# Nanobody design against a Colwellia STAS/SEC14 domain-containing protein

Target sequence: MKHQLSFATVNVLSDGIAEIIITEGIEVSMEMLDEFDAFLSQHLSDHFALLINKVHSYNYTFEAKMTMASHENLIAIAVIVYKEADKKIINDVMALRAIDDWNLKTFSALELGWQQGYDWLQTELDLLVI

Starting nanobody (VHH) sequence: EVQLVESGGGLVQAGGSLRLSCAASGSTIEPIFRRWYRQAPGKQRELVASIHWDDIIEYVDSVKGRFTISRDNAENTLYLQMNSLKPEDTAVYYCWDLYLRNGLEEYWGQGTQVTVSS

Structure prediction before any mutation:
Amino acid sequence: MKHQLSFATVNVLSDGIAEIIITEGIEVSMEMLDEFDAFLSQHLSDHFALLINKVHSYNYTFEAKMTMASHENLIAIAVIVYKEADKKIINDVMALRAIDDWNLKTFSALELGWQQGYDWLQTELDLLVI
Amino acid sequence: EVQLVESGGGLVQAGGSLRLSCAASGSTIEPIFRRWYRQAPGKQRELVASIHWDDIIEYVDSVKGRFTISRDNAENTLYLQMNSLKPEDTAVYYCWDLYLRNGLEEYWGQGTQVTVSS
């Protein structure tokens, strides 16, 4: 179901998977991350995965960039990218956060990337249960 | 079972316009995506236009500014307004829906022919 946060739309796709679409032009703050973390705790199972639909341009404050996606129970992240330049941005953030060892993959929105990303996330969650 | 039926294809002169419709039946939920694809003779099927359930719209570069995708959720109908048509737009146009139920379920229409004469 579709849910509206102050800075993003979140679609709960299954008990363990949520799609997030951040609003165009937002600078994501720690307060916004706290809002999102509270949402995840209320709507998703203990172990979960995120599908980040990166259709819009947005930034993070430095504190938010260093804090986002810190959940121990976050199993996998699929990022749906629309521009090649966004892949570099994602790789730079992964390098900055390398100690967190994110299980993250990018998928191209111009192909079947959304479907591929969703299926990959489900596979990662299924492997954890078994 | 979801069924998709395209209509509105036909023969049109270059520079002309057509409006395609895709009526969906048999679904009680909103699809994640609704899209138009096309396939010219001897070529692979290609994406033309896509609309996400949050109304995020994408087009292939060759149709940007000429084609407009839209939907009417009350009528479960997807549209493609095609303006400034070119002979290279000649193809069978298919609509495509993606649903999430117990998993991802995709459905294709049977297609409608668009022919653009020079």

The target is a STAS/SEC14 domain-containing protein from an unclassified Colwellia. Its site includes a helical part (Trp114, Gln115, Tyr118, Asp119), a strand surface of mixed polarity (Lys2, Thr9, Val10, Asn11, Leu13, Glu19, Ile21, Asn53) and loop residues (Val55, Tyr82, Ala109, Leu110, Glu111). Numbering runs sequentially along each chain and follows no antibody scheme.

All structures and outcomes here come from computational prediction, with nothing measured in an assay. Each candidate is built on, and compared with, the parent sequence, meaning the best design up to that point.

Candidate 1. Leu104→Trp, in CDR3, yields a binder predicted to grip the target less firmly than the parent sequence does. The replacement puts a large, rigid indole where a branched aliphatic side chain was. Neither the starting nanobody nor this variant can be placed reliably on the target, so contacts cannot explain the loss. Leu104 stays.

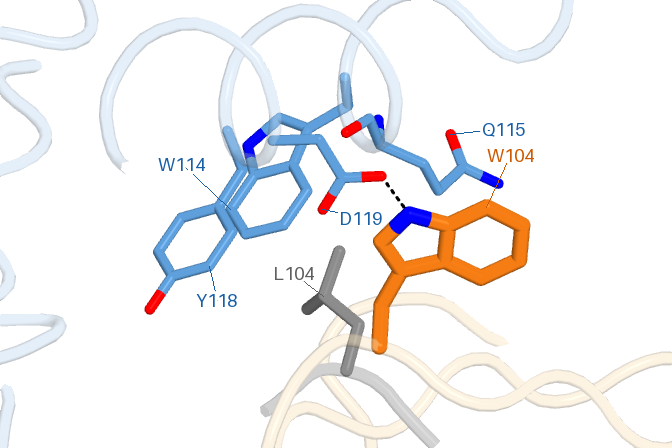
Binder Leu104→Trp, with the old side chain in gray, the new one in orange and target Trp114, Gln115, Tyr118 and Asp119 in blue. Dashes in these pictures mark polar contacts in a single prediction; the text follows the consensus of the predictions, so the two can differ.

Candidate 2. The model says that Phe33→Ala, in CDR1, weakens the interface with the target. Cutting an aromatic side chain back to a methyl group removes hydrophobic surface that could serve either the interface or the loop itself. With the binding geometry uncertain before and after, the cause remains open. The replacement is dropped.

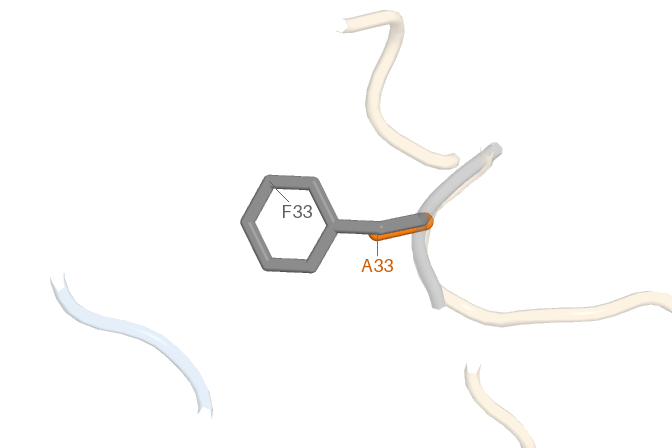
Binder Phe33→Ala, with the old binder overlaid on the new pose and no target residue near enough to draw.

Candidate 3. With Ile56→Glu and Glu58→Met together in CDR2, predicted binding is essentially unaffected. In effect, an acidic and a hydrophobic side chain trade places. There is still no dependable picture of the complex, and the two replacements could each be neutral or could cancel out. The parent sequence is kept.

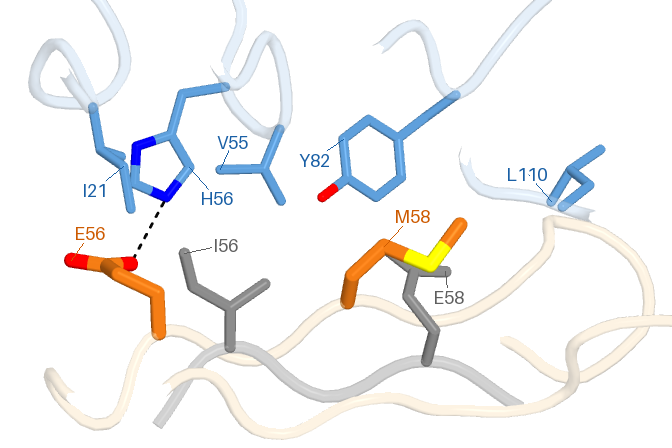
Binder Ile56→Glu and Glu58→Met, shown with target Ile21, Val55, His56, Tyr82 and Leu110.

Candidate 4. The Leu104→Phe variant is expected to gain affinity for the target. The nanobody now takes up a well-defined position, with Phe104 of CDR3 lying against target Trp114, Gln115, Tyr118 and Asp119. A phenyl ring plausibly suits this partly aromatic helical surface, while the bulkier tryptophan of candidate 1 may fit it poorly. This candidate becomes the parent sequence.

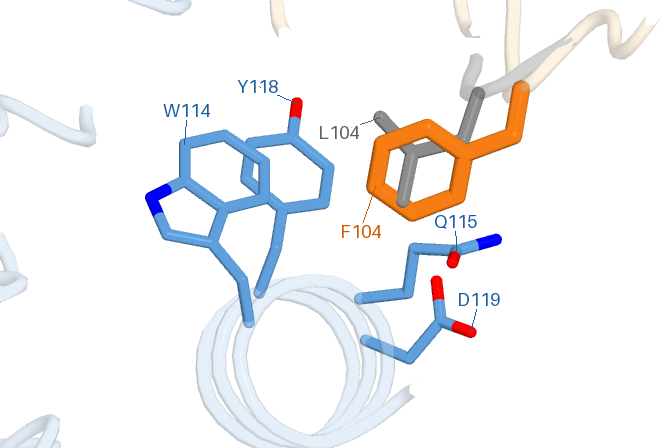
Binder Leu104→Phe, shown with target Trp114, Gln115, Tyr118 and Asp119.

Candidate 5. The Ile32→Phe variant's modelled engagement with the target fades sharply. In the parent sequence, Ile32 of CDR1 rests against target Trp114; with phenylalanine, the complex is no longer well defined. Both side chains are hydrophobic, which suggests that size and shape matter beside this tryptophan. Ile32 is retained.

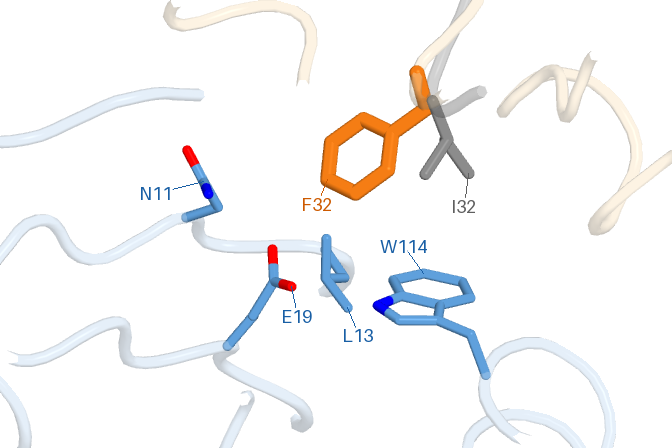
Binder Ile32→Phe, shown with target Asn11, Leu13, Glu19 and Trp114.

Candidate 6. Asp54→Arg, in CDR2, yields a binder predicted to hold the target far less firmly. The aspartate forms a salt bridge with target Lys2, hydrogen-bonds to Asn11 and touches Ile21, although it sits near the like-charged Glu19. Arginine might relieve that repulsion, but it would also bring a long, positive side chain toward target Lys2. This may be why the variant has no reliable placement. Asp54 stays.

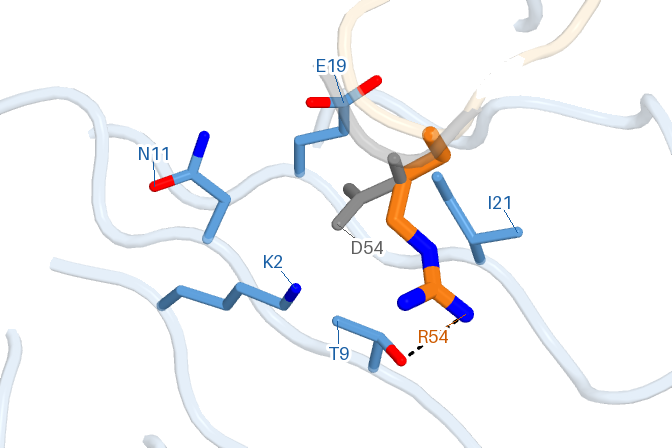
Binder Asp54→Arg, shown with target Lys2, Thr9, Asn11, Glu19 and Ile21.

Candidate 7. According to the model, Arg35→Asn in CDR1 greatly weakens the interface. The arginine donates a hydrogen bond to the backbone of target Glu111, and with asparagine the nanobody's position becomes uncertain. Asparagine can also donate hydrogen bonds, but it is probably too short to reach, and it lacks the positive charge that would complement an acidic loop. The replacement is discarded.

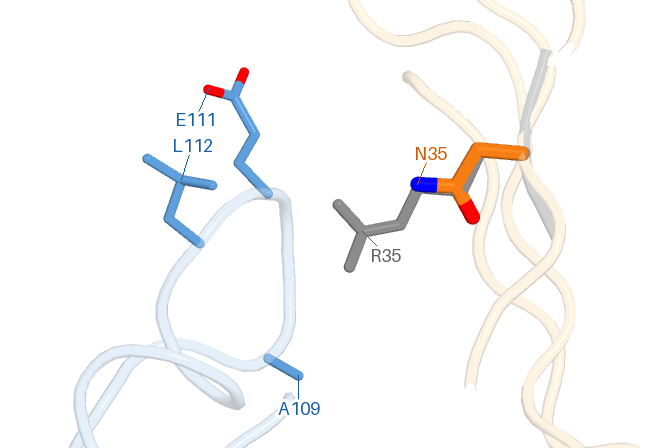
Binder Arg35→Asn, overlaid on the parent's pose, with target Ala109, Glu111 and Leu112.

Candidate 8. With His52→Tyr in CDR2, computed binding suffers badly. The histidine hydrogen-bonds to target Glu19, whereas the variant settles into no clear arrangement. Tyrosine carries its donor group farther out on a larger ring, so it may be unable to meet the same carboxylate without crowding its neighbours. His52 is kept.

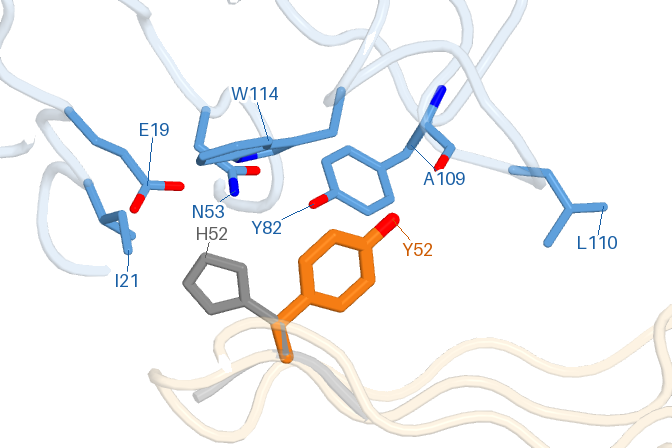
Binder His52→Tyr, overlaid on the parent's pose, with target Glu19, Ile21, Asn53, Tyr82, Ala109, Leu110 and Trp114.

Candidate 9. The Leu100→Lys variant is predicted to lose a great deal of affinity. Leu100 of CDR3 leans on target Tyr118, and once it is replaced the binding geometry cannot be trusted. A likely reason is the cost of partly burying a charged, flexible side chain where a nonpolar one covered the ring. The parent sequence stands.

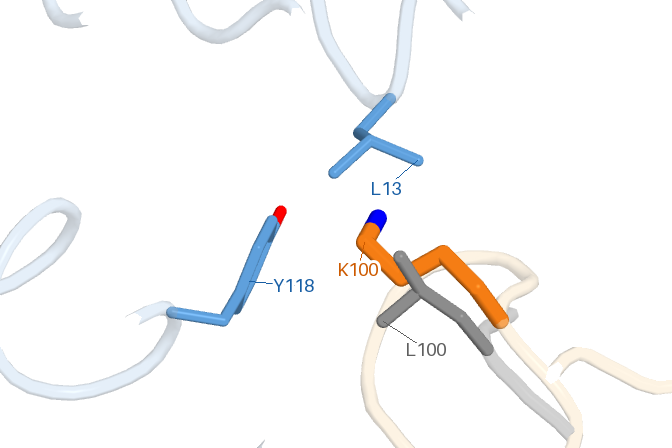
Binder Leu100→Lys, shown with target Leu13 and Tyr118.

Candidate 10. With Arg35→Lys in CDR1 and Leu100→Trp in CDR3, predicted engagement fades steeply. The original residues bond to the backbone of target Glu111 and touch target Tyr118, respectively; the variant gives no dependable contacts. Lysine keeps the charge but lacks arginine's guanidinium group, and tryptophan adds considerable bulk. This candidate cannot separate their effects, and neither is carried forward.

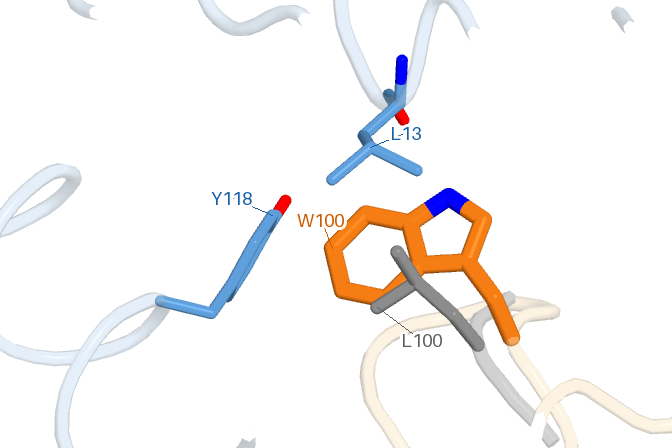
Binder Leu100→Trp, overlaid on the parent's pose, with target Leu13 and Tyr118.

Candidate 11. Trp53→Asn in CDR2, together with Phe104→Tyr in CDR3, yields a binder expected to grip far less firmly. In the parent sequence, Trp53 covers target Asn11 and Leu13 and hydrogen-bonds to Glu19, while Phe104 lies along the target helix. The variant's placement is unresolved. Losing the broad indole is a plausible cause, but the added hydroxyl at position 104 could contribute too. Both replacements are dropped.

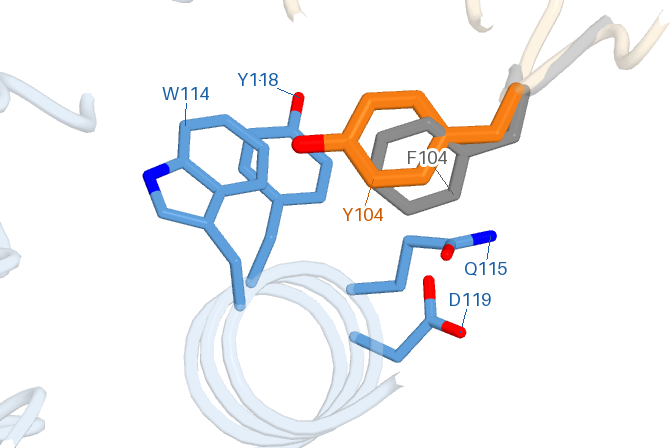
Binder Phe104→Tyr, overlaid on the parent's pose, with target Trp114, Gln115, Tyr118 and Asp119.

Candidate 12. The model says that Pro31→Ala in CDR1 and Glu58→Ile in CDR2 together greatly strengthen the interface. Binder position 31 makes no lasting target contact with either residue. At position 58, glutamate touches only target Tyr82, while isoleucine also reaches Ala109 and Leu110, a patch that seems suited to a nonpolar partner. Nearby, binder Trp53 leaves target Leu13 and gains packing against Thr9, Glu19 and Ile21. Binder Asp54 loses its hydrogen bond to target Asn11 but also escapes the like charge of Glu19. Removing proline could change how CDR1 sits, so the credit belongs to the pair. Both enter the parent sequence.

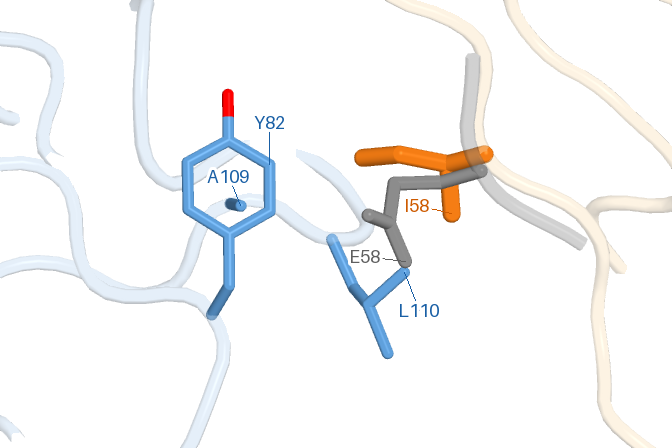
Binder Glu58→Ile, shown with target Tyr82, Ala109 and Leu110.

Candidate 13. With Leu100→Trp alone, predicted binding suffers severely. The CDR3 leucine now contacts target Leu13 as well as Tyr118, and tryptophan leaves the complex poorly defined. Taken with the lysine result, this suggests a space that accepts a medium-sized nonpolar group but neither a charge nor a bulky ring. Leu100 stays.

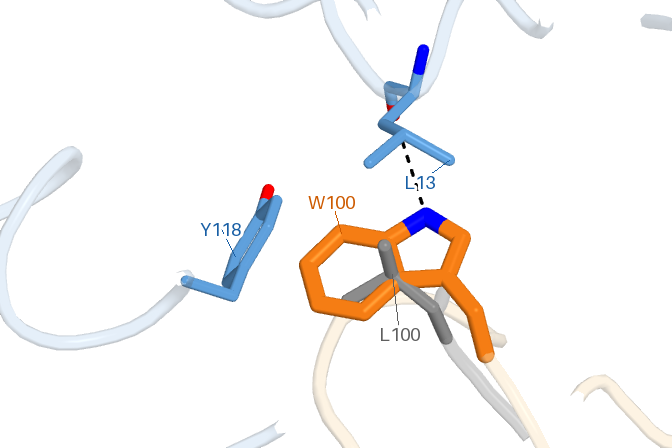
Binder Leu100→Trp, shown with target Leu13 and Tyr118.

Candidate 14. The Ile58→Met variant is predicted to gain affinity. This CDR2 position keeps its contacts with target Tyr82 and Ala109 and gives up Leu110, while binder Arg35 gains packing against target Glu111. The contacts alone do not settle the reason, though an unbranched, flexible side chain may let the surfaces fit together better. Methionine brought no net predicted gain in candidate 3, but there it came with Ile56→Glu and on a different parent sequence. Met58 is carried forward.

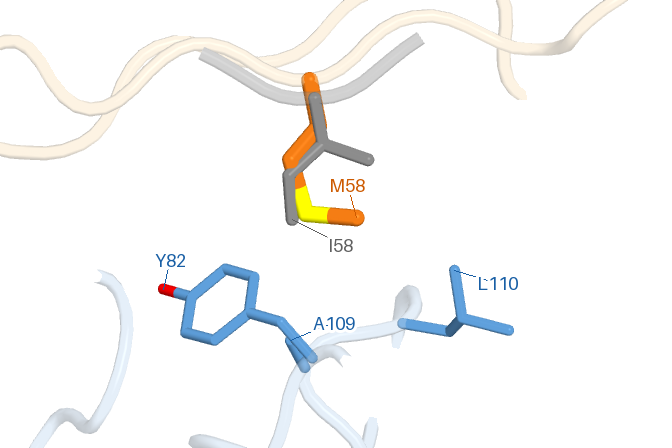
Binder Ile58→Met, shown with target Tyr82, Ala109 and Leu110.

Candidate 15. The Phe104→Gln variant's modelled engagement with the target intensifies. Glutamine gives up the ring's contact with target Trp114 but still lies against Gln115 and Tyr118, and it hydrogen-bonds to Asp119 and to both the backbone and side chain of Gln115. Elsewhere in CDR3, binder Trp96 now touches target Gln115, binder Leu98 meets target Trp114, and binder Glu106 hydrogen-bonds to target Gln115. The amide appears to satisfy polar groups on the helix that phenylalanine could only cover. Gln104 joins the parent sequence.

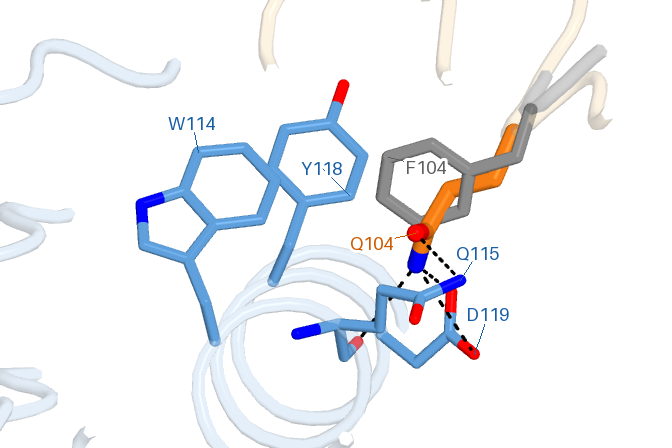
Binder Phe104→Gln, shown with target Trp114, Gln115, Tyr118 and Asp119.

Candidate 16. Phe33→Leu, in CDR1, yields a binder computed to grip the target less firmly. Leucine still touches target Trp114, as phenylalanine does, but binder Gln104 loses a hydrogen bond to target Gln115. Since alanine also fared worse here, the aromatic ring probably fits against the tryptophan better and may help keep CDR3 aligned with the helix. Phe33 is retained.

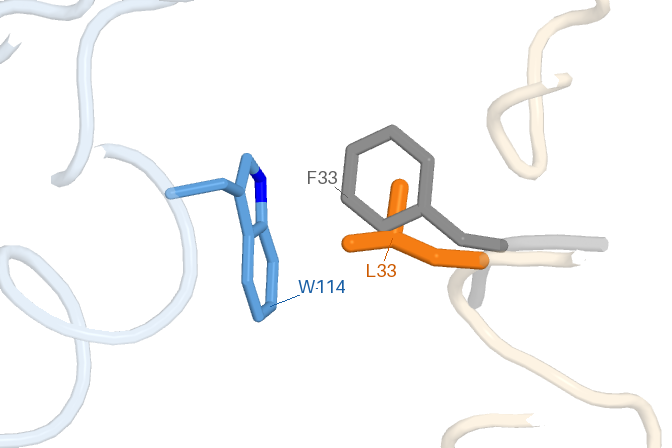
Binder Phe33→Leu, shown with target Trp114.

The best design overall is candidate 15, which differs from the start by Pro31→Ala, Glu58→Met and Leu104→Gln. It is predicted to bind far better than the starting nanobody, and its interface is modelled with confidence.

Final sequence: EVQLVESGGGLVQAGGSLRLSCAASGSTIEAIFRRWYRQAPGKQRELVASIHWDDIIMYVDSVKGRFTISRDNAENTLYLQMNSLKPEDTAVYYCWDLYLRNGQEEYWGQGTQVTVSS

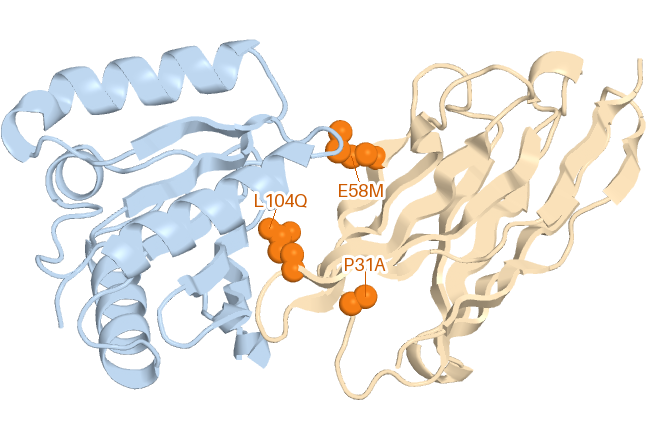
The whole final complex, with the target in pale blue, the binder in pale orange and the side chains that differ from the start as orange spheres.

The predictions favor a binder that combines close nonpolar packing with well-placed hydrogen bonds. At the target helix, binder Ile32, Phe33 and Leu98 gather around Trp114, and binder Leu100 spans target Tyr118 and the strand residue Leu13. Position 104 does best with glutamine, which bonds to target Gln115 and Asp119, supported by binder Trp96 and Glu106. Phenylalanine is the next best choice tried there.

On the target strands, the favored arrangement has binder His52 and Trp53 donating hydrogen bonds to Glu19, with the indole spread across the surrounding surface. In the final complex, binder Asp54 rests against target Thr9 and Ile21, and the salt bridge to target Lys2 comes from binder Glu30. At the target loops, the nonpolar binder residues Ile56 and Met58 meet Tyr82. The long donor side chain of binder Arg35 reaches the backbone of target Glu111, a residue also touched by framework Tyr37 and Leu47.

The predictions argue against larger rings at binder positions 32, 52 and 100, tryptophan at 104, arginine at 54 or lysine at 100, and smaller side chains at 33 and 35. Fit and matched polarity appear to count for more on this target than added hydrophobic bulk.